The target was the sulfur carrier protein ThiS from Actinomycetes.

Target sequence: MSEARTATIAITVNGEAVELPASTTVGALVRAYVNSEHPEGVAVAVGDDVVSRTDWDRALSNGDEVEILSAVQGG

Starting nanobody, numbered sequentially along the chain: EVQLVESGGGLVQPGGSLTLSCAASGFTGDIAIMAWYRQAPGKKRELVAYIAISGNIYYMKSVKGRFTISRDNAKNSVYLQMNSLRAEDTAVYYCAAFNERREKLYWGQGTLVTVSS

Structure prediction before any mutation:
């Protein structure tokens, strides 16, 4: 009911709306999306910018438009 | 220099078909993922489909069953067969290719598809 207990953000992933805890990182999103602890063959972009693997600790922000392209089959 | 060149766009009636092609040049090694995006006037760019060198394929919900993506790795080319076209499919279609080593998406110039009576 109330969101005061946890802050959330709303983003899109490949055009689909997704609600996540605040401070969710790019890497956490990718690992969940491809269902793998060590994703390979994955491109992730926020807006027009590919996020380098060294920057996957970056937190997502409300309103981010994320695109995930994966050689590994996800759900 | 990396280049992606799209072709095959045009004007088509609702229910019609088009095949888009994109040829990539200037890449070293294999292209991990090739993709089609589109951008309609006044709207944000959206991912339409991608095909990985592994064979993994994705389609956005509104085109699944109507569009087919394929690639020819020998030619570094990707294709989008678009069937049962609707007015909502009107957009500039962009080819994109992911270079995993550089961690960069490369983009073509776009090809216009207009679906109109």
């Amino acid at each position: 009911m109330s969101e005061a207990r946890t802050a959330t953000i709303a983003i899109t992933v490949n055009g689909e709306a997704v609600e996540l805890p605040a401070s969710t990182t790019v890497g956490a999103l990718v690992r969940a999306y491809v269902n793998s602890e060590h994703p390979e063959g994955v491109a992730v972009a926020v807006g027009d910018d590919v996020v380098s693997r060294t920057d996957w600790d970056r937190a997502l922000s409300n309103g981010d438009e994320v695109e995930i392209l994966s050689a590994v089959q996800g759900g | 220099e990396v280049q992606l060149v799209e072709s095959g766009g045009g004007l088509v009636q609702p229910g019609g078909s088009l095949t888009l092609s994109c040829a990539a040049s200037g890449f070293t090694g294999d292209i991990a993922i090739m993709a089609w995006y589109r951008q309609a006037p006044g709207k944000k760019r959206e991912l339409v489909a991608y095909i990985a060198i592994s064979g993994n394929i994705y389609y956005m919900k509104s085109v699944k069953g109507r569009f087919t993506i394929s690639r020819d790795n020998a030619k570094n080319s990707v294709y989008l067969q678009m069937n049962s076209l609707r007015a909502e499919d009107t957009a500039v279609y962009y080819c994109a290719a992911f270079n995993e080593r550089r961690e960069k998406l490369y983009w073509g110039q776009g090809t216009l598809v207009t679906v109109s009576s």

All structures and all shifts in binding described here were predictions, not measurements.

Trial 1 made Y50F and N56R in the binder's CDR2, and came out far behind the starting design in the prediction. Tyr50 had hydrogen-bonded to the backbone of target Ser70, and Asn56 to the backbones of target Ser70 and Val72. The variant could not be placed reliably on ThiS. Phenylalanine lacks the tyrosine hydroxyl and arginine is much longer than asparagine, so either change may have broken these bonds.

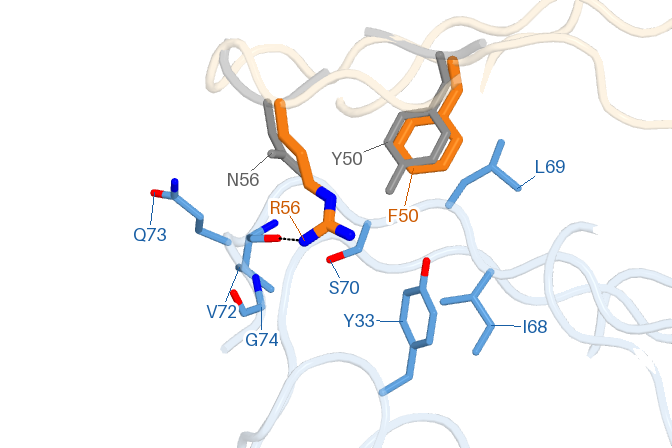
N56R and Y50F near target Leu69, Ser70 and Val72, with old side chains gray, new ones orange and target residues blue. Only one of the repeated predictions is pictured each time, with dashes for its possible hydrogen bonds; a bond that most other predictions lack is treated as absent in the text.

Trial 2 returned to the starting design with F98Y, E100R and R101L in CDR3, and predicted binding was much weaker. Phe98 had rested against target Val42 and Ala43, Glu100 had hydrogen-bonded to the backbone of target Gly41, and Arg101 had no lasting contact. No dependable complex emerged. A positive charge at binder position 100, near target Arg53, was one possible cause.

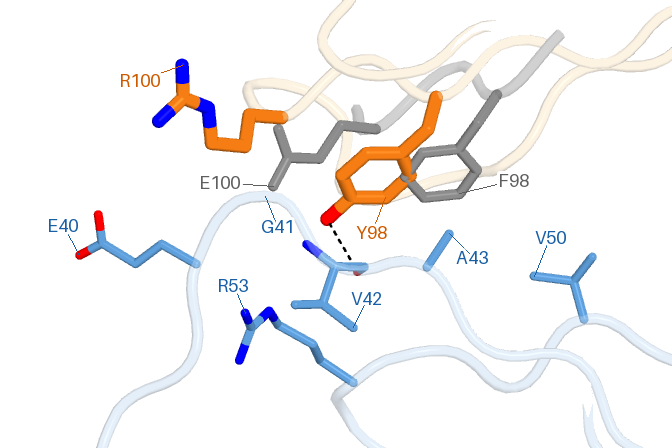
F98Y and E100R with target Gly41, Val42, Ala43 and Arg53.

Trial 3 combined I53H, S54T and F98Y, and was superior to the starting design by the score. His53 grazed target Ala71, where isoleucine had made no steady contact. Thr54 retained serine's packing and backbone hydrogen bond with that alanine, while Tyr98 stayed against target Ala43 but left Val42. These small differences did not clearly explain the gain, though they showed that Tyr98, also present in trial 2, could be accommodated. This design became the parent.

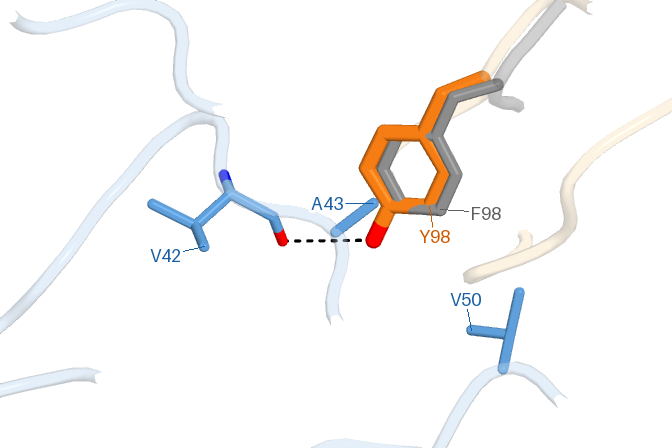
F98Y beside target Val42, Ala43 and Val50.

In trial 4, Y50I and E103W were predicted to be strongly deleterious. In the parent, Tyr50 lay against target Leu69 and Ser70, and Glu103 in CDR3 hydrogen-bonded to target Ser52 and the backbone of target Arg53. The variant had no convincing binding mode. Isoleucine has no polar group and tryptophan cannot accept hydrogen bonds as a carboxylate does, so two separate anchors may have been lost.

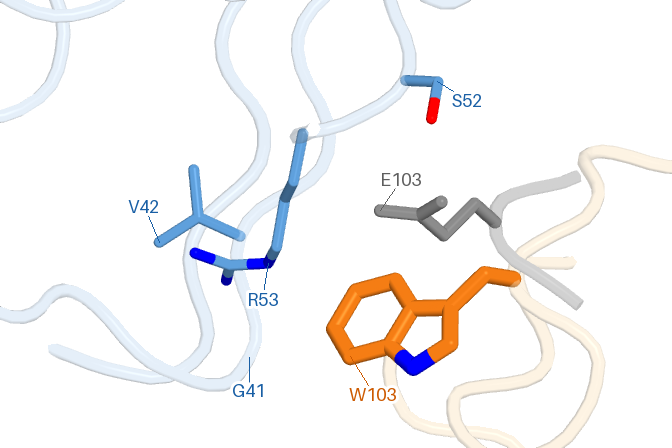
E103W laid onto the parent's pose, near target Ser52 and Arg53.

Trial 5 introduced A52M, H53I and Y58H in CDR2 and was far inferior by the score. Ala52 had sat against target Ala71, His53 had brushed the same residue, and Tyr58 had bonded to the backbone of target Asn14. With the variant's placement uncertain, its contacts could not be read. Methionine may have been too large for the alanine's space, and histidine too short to replace Tyr58.

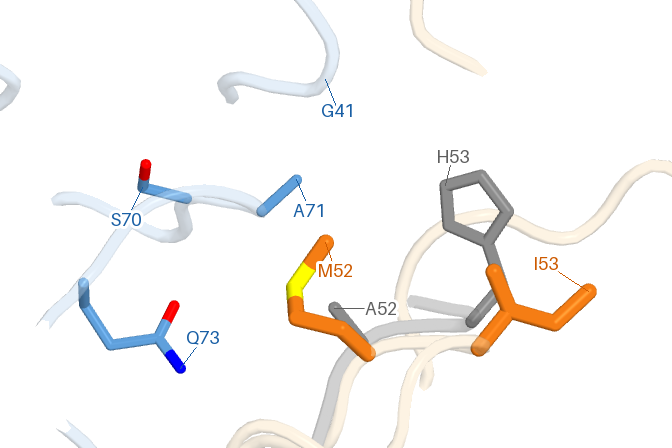
A52M and H53I with target Ser70, Ala71 and Gln73.

With I33L, A52R and N56D, trial 6 fell far behind the parent in the prediction. Ile33 in CDR1 had packed against target Leu69 and Ser70, next to the stretch held by binder Ala52 and Asn56. No trustworthy pose was found. Arginine could have crowded target Ala71, and aspartate lacks the amide NH₂ with which asparagine can donate a hydrogen bond to a backbone carbonyl.

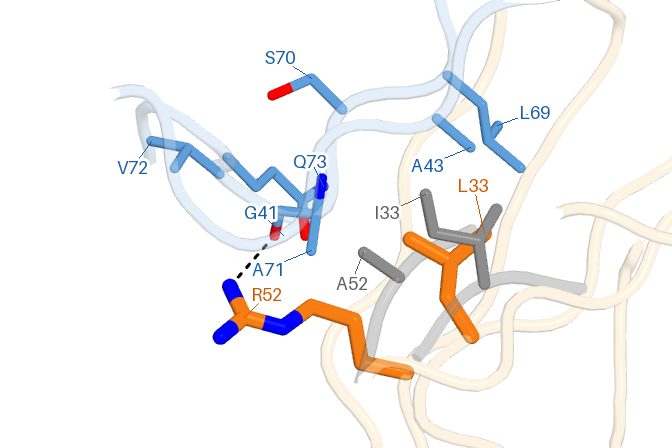
I33L and A52R beside target Leu69, Ser70 and Ala71.

Trial 7 paired T54S with Y58H, and predicted binding was weaker. Ser54 only skimmed target Ala71 and Gly74, without threonine's hydrogen bond to the Ala71 backbone. His58 scarcely reached target Asn14 and lost the backbone bond there, and binder Tyr50 no longer packed against target Ser70. Serine had made the Ala71 bond in the starting design, so the shorter reach of His58 seemed the likelier cause, although neither change was tested alone.

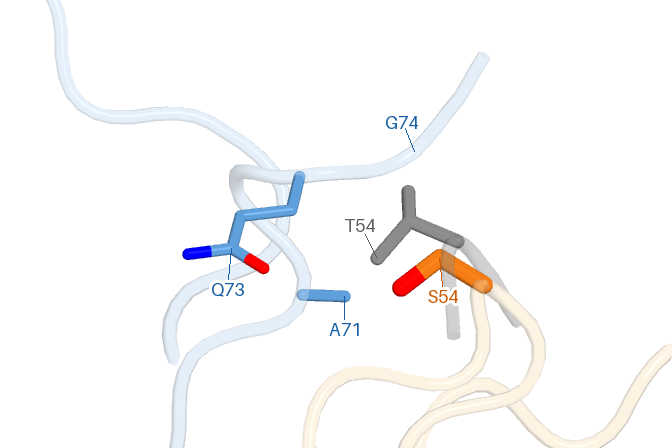
T54S with target Ala71, Gln73 and Gly74.

The changes in trial 8, I33M and L105I, left the design inferior to the parent by the score. Met33 kept the packing against target Leu69 and Ser70 and extended it to Ala71. Ile105 met target Val50 as leucine had, and binder Tyr98 now reached that valine too. Elsewhere, binder Glu100 lost its bond to the backbone of target Gly41, and Glu103 its packing against target Arg53. The added nonpolar contact may have come at the cost of how CDR3 sat.

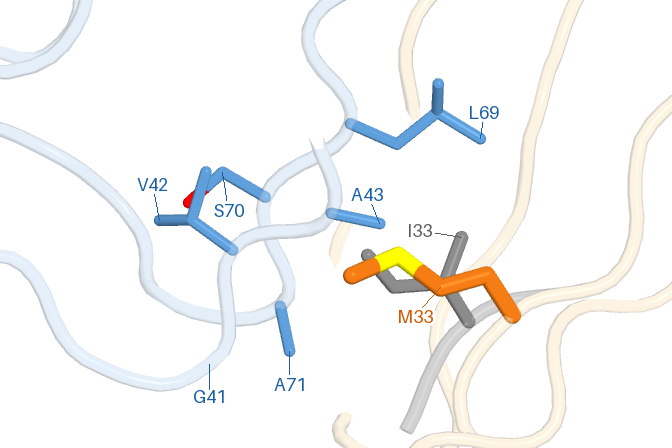
I33M among target Ala43, Leu69, Ser70 and Ala71.

Trial 9 brought together I33V, Y50F and Y98N, a set predicted to be highly deleterious. No reliable complex was obtained. Each change trimmed a side chain that had touched ThiS: valine offered less bulk to target Leu69, phenylalanine had no hydroxyl for the backbone of target Ser70, and asparagine had no ring to cover target Ala43. Any of these losses could have contributed.

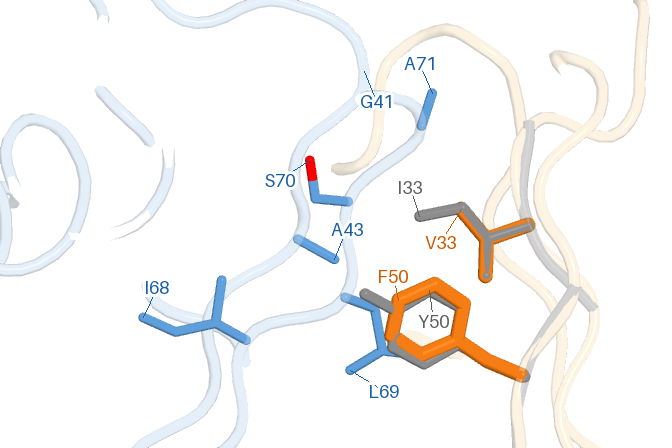
Y50F and I33V laid onto the parent's pose, with target Ala43, Leu69 and Ser70.

Trial 10 tested N56H and Y98L, and predicted binding became far weaker. Asn56 had bonded to the backbone of target Ser70 while lying against target Ala71 and Gln73, and Tyr98 had covered target Ala43. The variant's position was unresolved. A histidine ring may not have matched the amide's bonding geometry, and leucine, though hydrophobic, lacked the flat face of an aromatic residue.

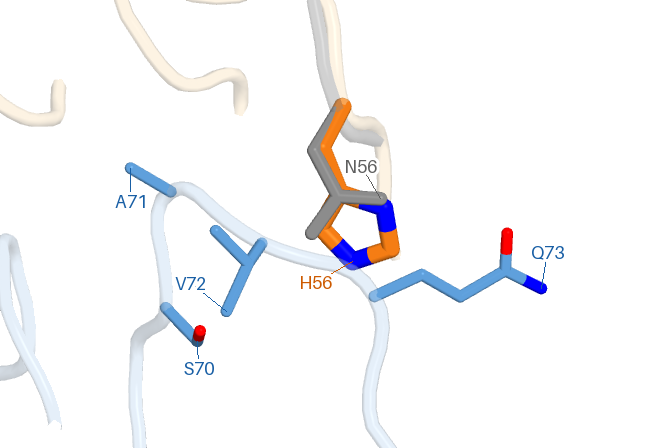
N56H laid onto the parent's pose, alongside target Ser70, Ala71, Val72 and Gln73.

In trial 11, Y50T and E103K came out far behind in the prediction. The binder had no well-defined placement. Threonine retained a hydroxyl, but was probably too short to bring it to the backbone of target Ser70 or to cover target Leu69. Lysine replaced the hydrogen-bond acceptor facing target Ser52 and Arg53 with a positively charged donor, a likely mismatch.

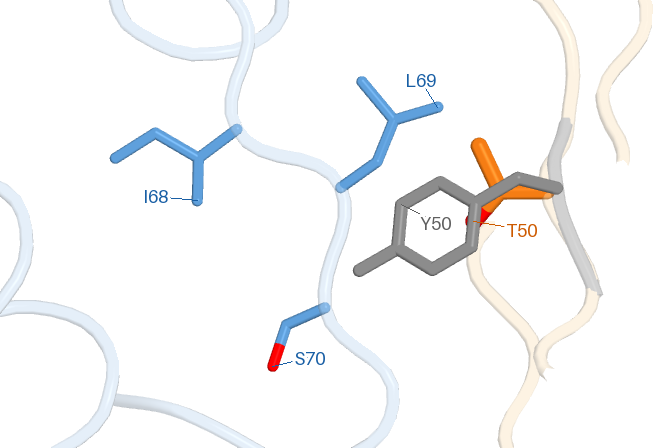
Y50T laid onto the parent's pose, next to target Ile68, Leu69 and Ser70.

Trial 12 made Y98L and E100K and was greatly inferior by the score. In the parent, Glu100 formed a salt bridge with target Arg53 as well as its bond to the backbone of target Gly41. The variant gave no credible pose to inspect. As with arginine in trial 2, lysine may have been repelled by target Arg53, but the loss of the ring over target Ala43 was also a candidate.

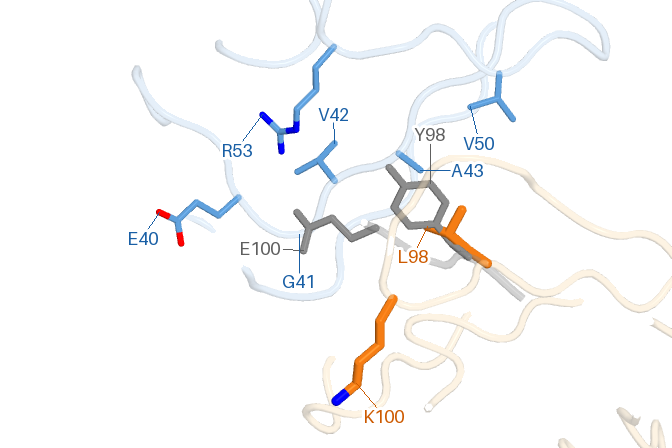
Y98L and E100K with target Gly41, Ala43, Val50 and Arg53.

Trial 13 introduced N99D and E100F, which together were predicted to be beneficial. Binder position 99 made no steady contact before or after. Phe100 gave up glutamate's hydrogen bond and salt bridge, and instead lay across target Gly41, Val42, Ala43 and Ala71. Binder Tyr98 gained contact with target Val50, while Glu103 stopped packing against target Arg53. This patch of small, nonpolar residues probably suited a ring better than a carboxylate, which is costly to remove from water, though Asp99 may have helped indirectly. Both changes were carried into the new parent.

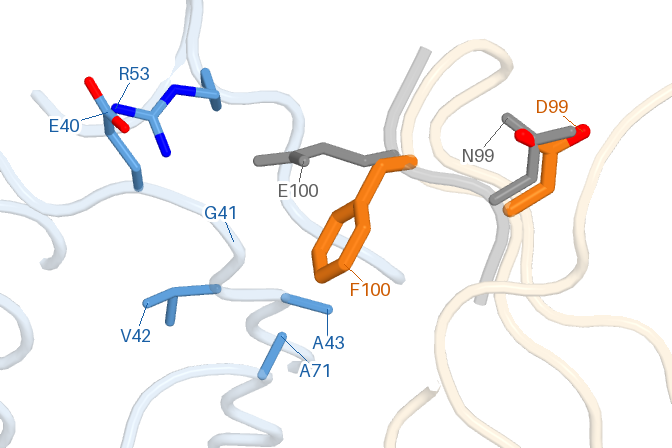
E100F and N99D near target Gly41, Val42, Ala43 and Ala71.

For trial 14, the changes were Y50S, Y58S and Y98R, and predicted binding was much weaker. Tyr50 had engaged target Leu69 and Ser70, Tyr58 target Asn14, and Tyr98 target Ala43 and Val50. Without them, the binder could not be positioned with confidence. The serines were presumably too short to make the same backbone bonds, and arginine would have brought a charge to a nonpolar surface.

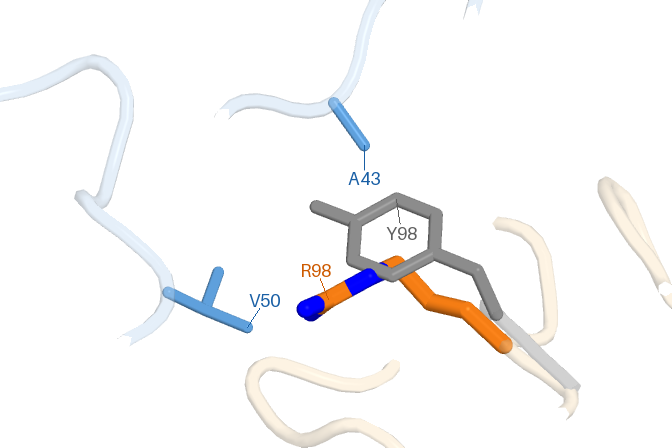
Y98R laid onto the parent's pose, beside target Ala43 and Val50.

Trial 15 placed G29F and I31D in CDR1 and came out ahead in the prediction. Neither position touched ThiS consistently in either design. Binder Leu47 even lost its contact with target Glu67, as did Phe100 with target Ala71, so the contacts did not explain the gain. An effect on the loop's shape or flexibility was conceivable. This design became the parent.

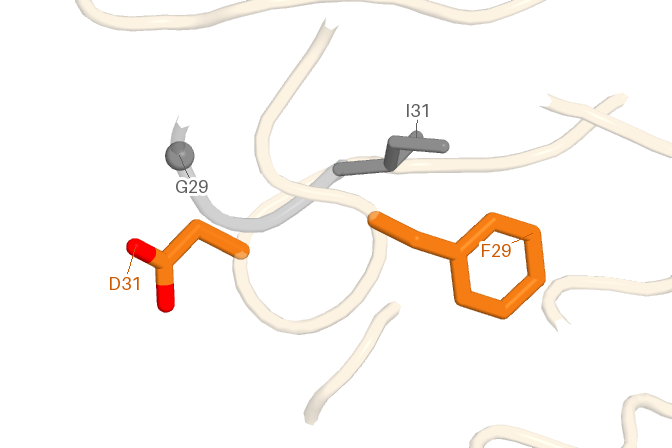
G29F and I31D, with the old binder laid onto the new pose and no target residue near enough to draw.

Trial 16 combined N56L, F100M and E103Q, and was far inferior to that parent by the score. Leu56 touched target Ala71 but lost asparagine's bonds to the backbones of target Ser70 and Val72. Met100 met target Ala43 instead of Gly41 and Val42. Gln103 bonded to the backbone of target Ser52 and, through its own backbone, to that of target Val50, replacing glutamate's bonds.

The whole binder shifted. It gained a salt bridge from Lys104 to target Asp49, a backbone bond from Leu105 to target Asp48, and contact between Tyr98 and target Leu69. However, Thr54 lost its bond to target Ala71, and Ile33 and Lys44 lost their packing against target Ser70 and Glu65, respectively. The new CDR3 contacts apparently did not compensate for the looser hold elsewhere.

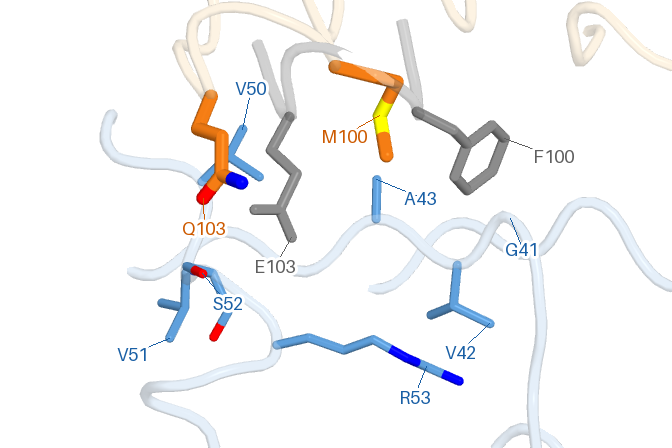
E103Q and F100M with target Ala43, Val50, Ser52 and Arg53.

In trial 17, Y50V and N56A were predicted to be severely deleterious. Both replaced residues had hydrogen-bonded to the backbone of target Ser70, and Asn56 also to that of target Val72. No settled binding mode remained, plausibly because neither small, nonpolar side chain could supply those bonds.

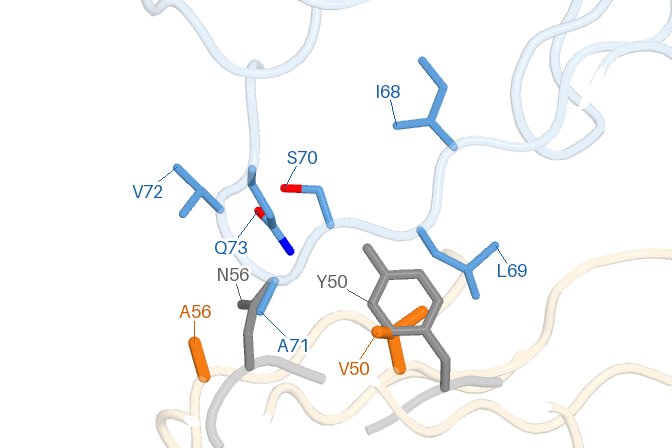
N56A and Y50V along target Leu69, Ser70, Ala71 and Val72.

The best design overall came from trial 15 and carried G29F, I31D, I53H, S54T, F98Y, N99D and E100F. It was far superior to the starting design by the score, and its interface was predicted with moderate confidence.

Final sequence: EVQLVESGGGLVQPGGSLTLSCAASGFTFDDAIMAWYRQAPGKKRELVAYIAHTGNIYYMKSVKGRFTISRDNAKNSVYLQMNSLRAEDTAVYYCAAYDFRREKLYWGQGTLVTVSS

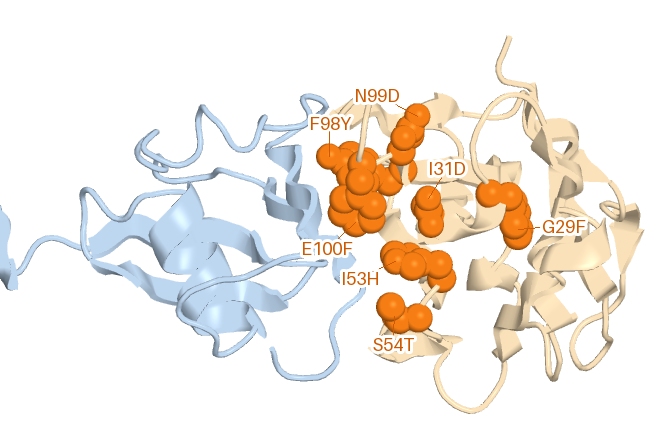
The final complex, with the target pale blue, the binder pale orange and side chains that differ from the start as orange spheres.

The predictions favored a binder that held the backbone of target Ser70 to Val72 through Tyr50, Thr54 and Asn56, with Ile33 and a small Ala52 packed alongside and Tyr58 reaching the backbone of target Asn14. In CDR3 they favored aromatic rings at positions 98 and 100, over target Gly41 to Ala43 and Val50, and Glu103 as a hydrogen-bond acceptor for target Ser52 and the Arg53 backbone. Framework Tyr37, Lys44, Arg45 and Lys61 paired with the acidic target residues Glu67, Glu65, Asp48 and Glu16, respectively, but were never varied.

Because changes always came in groups, the lessons for single positions remained inferences. The predictions disfavored designs that replaced binder Tyr50, Asn56, Tyr58 or Glu103, enlarged Ala52, removed the ring at position 98, or put a positive charge at position 100 or 103 near target Arg53. They favored added nonpolar contact when the hydrogen bonds from CDR2 and Glu103 stayed in place, although extra contact alone was no guarantee of a gain.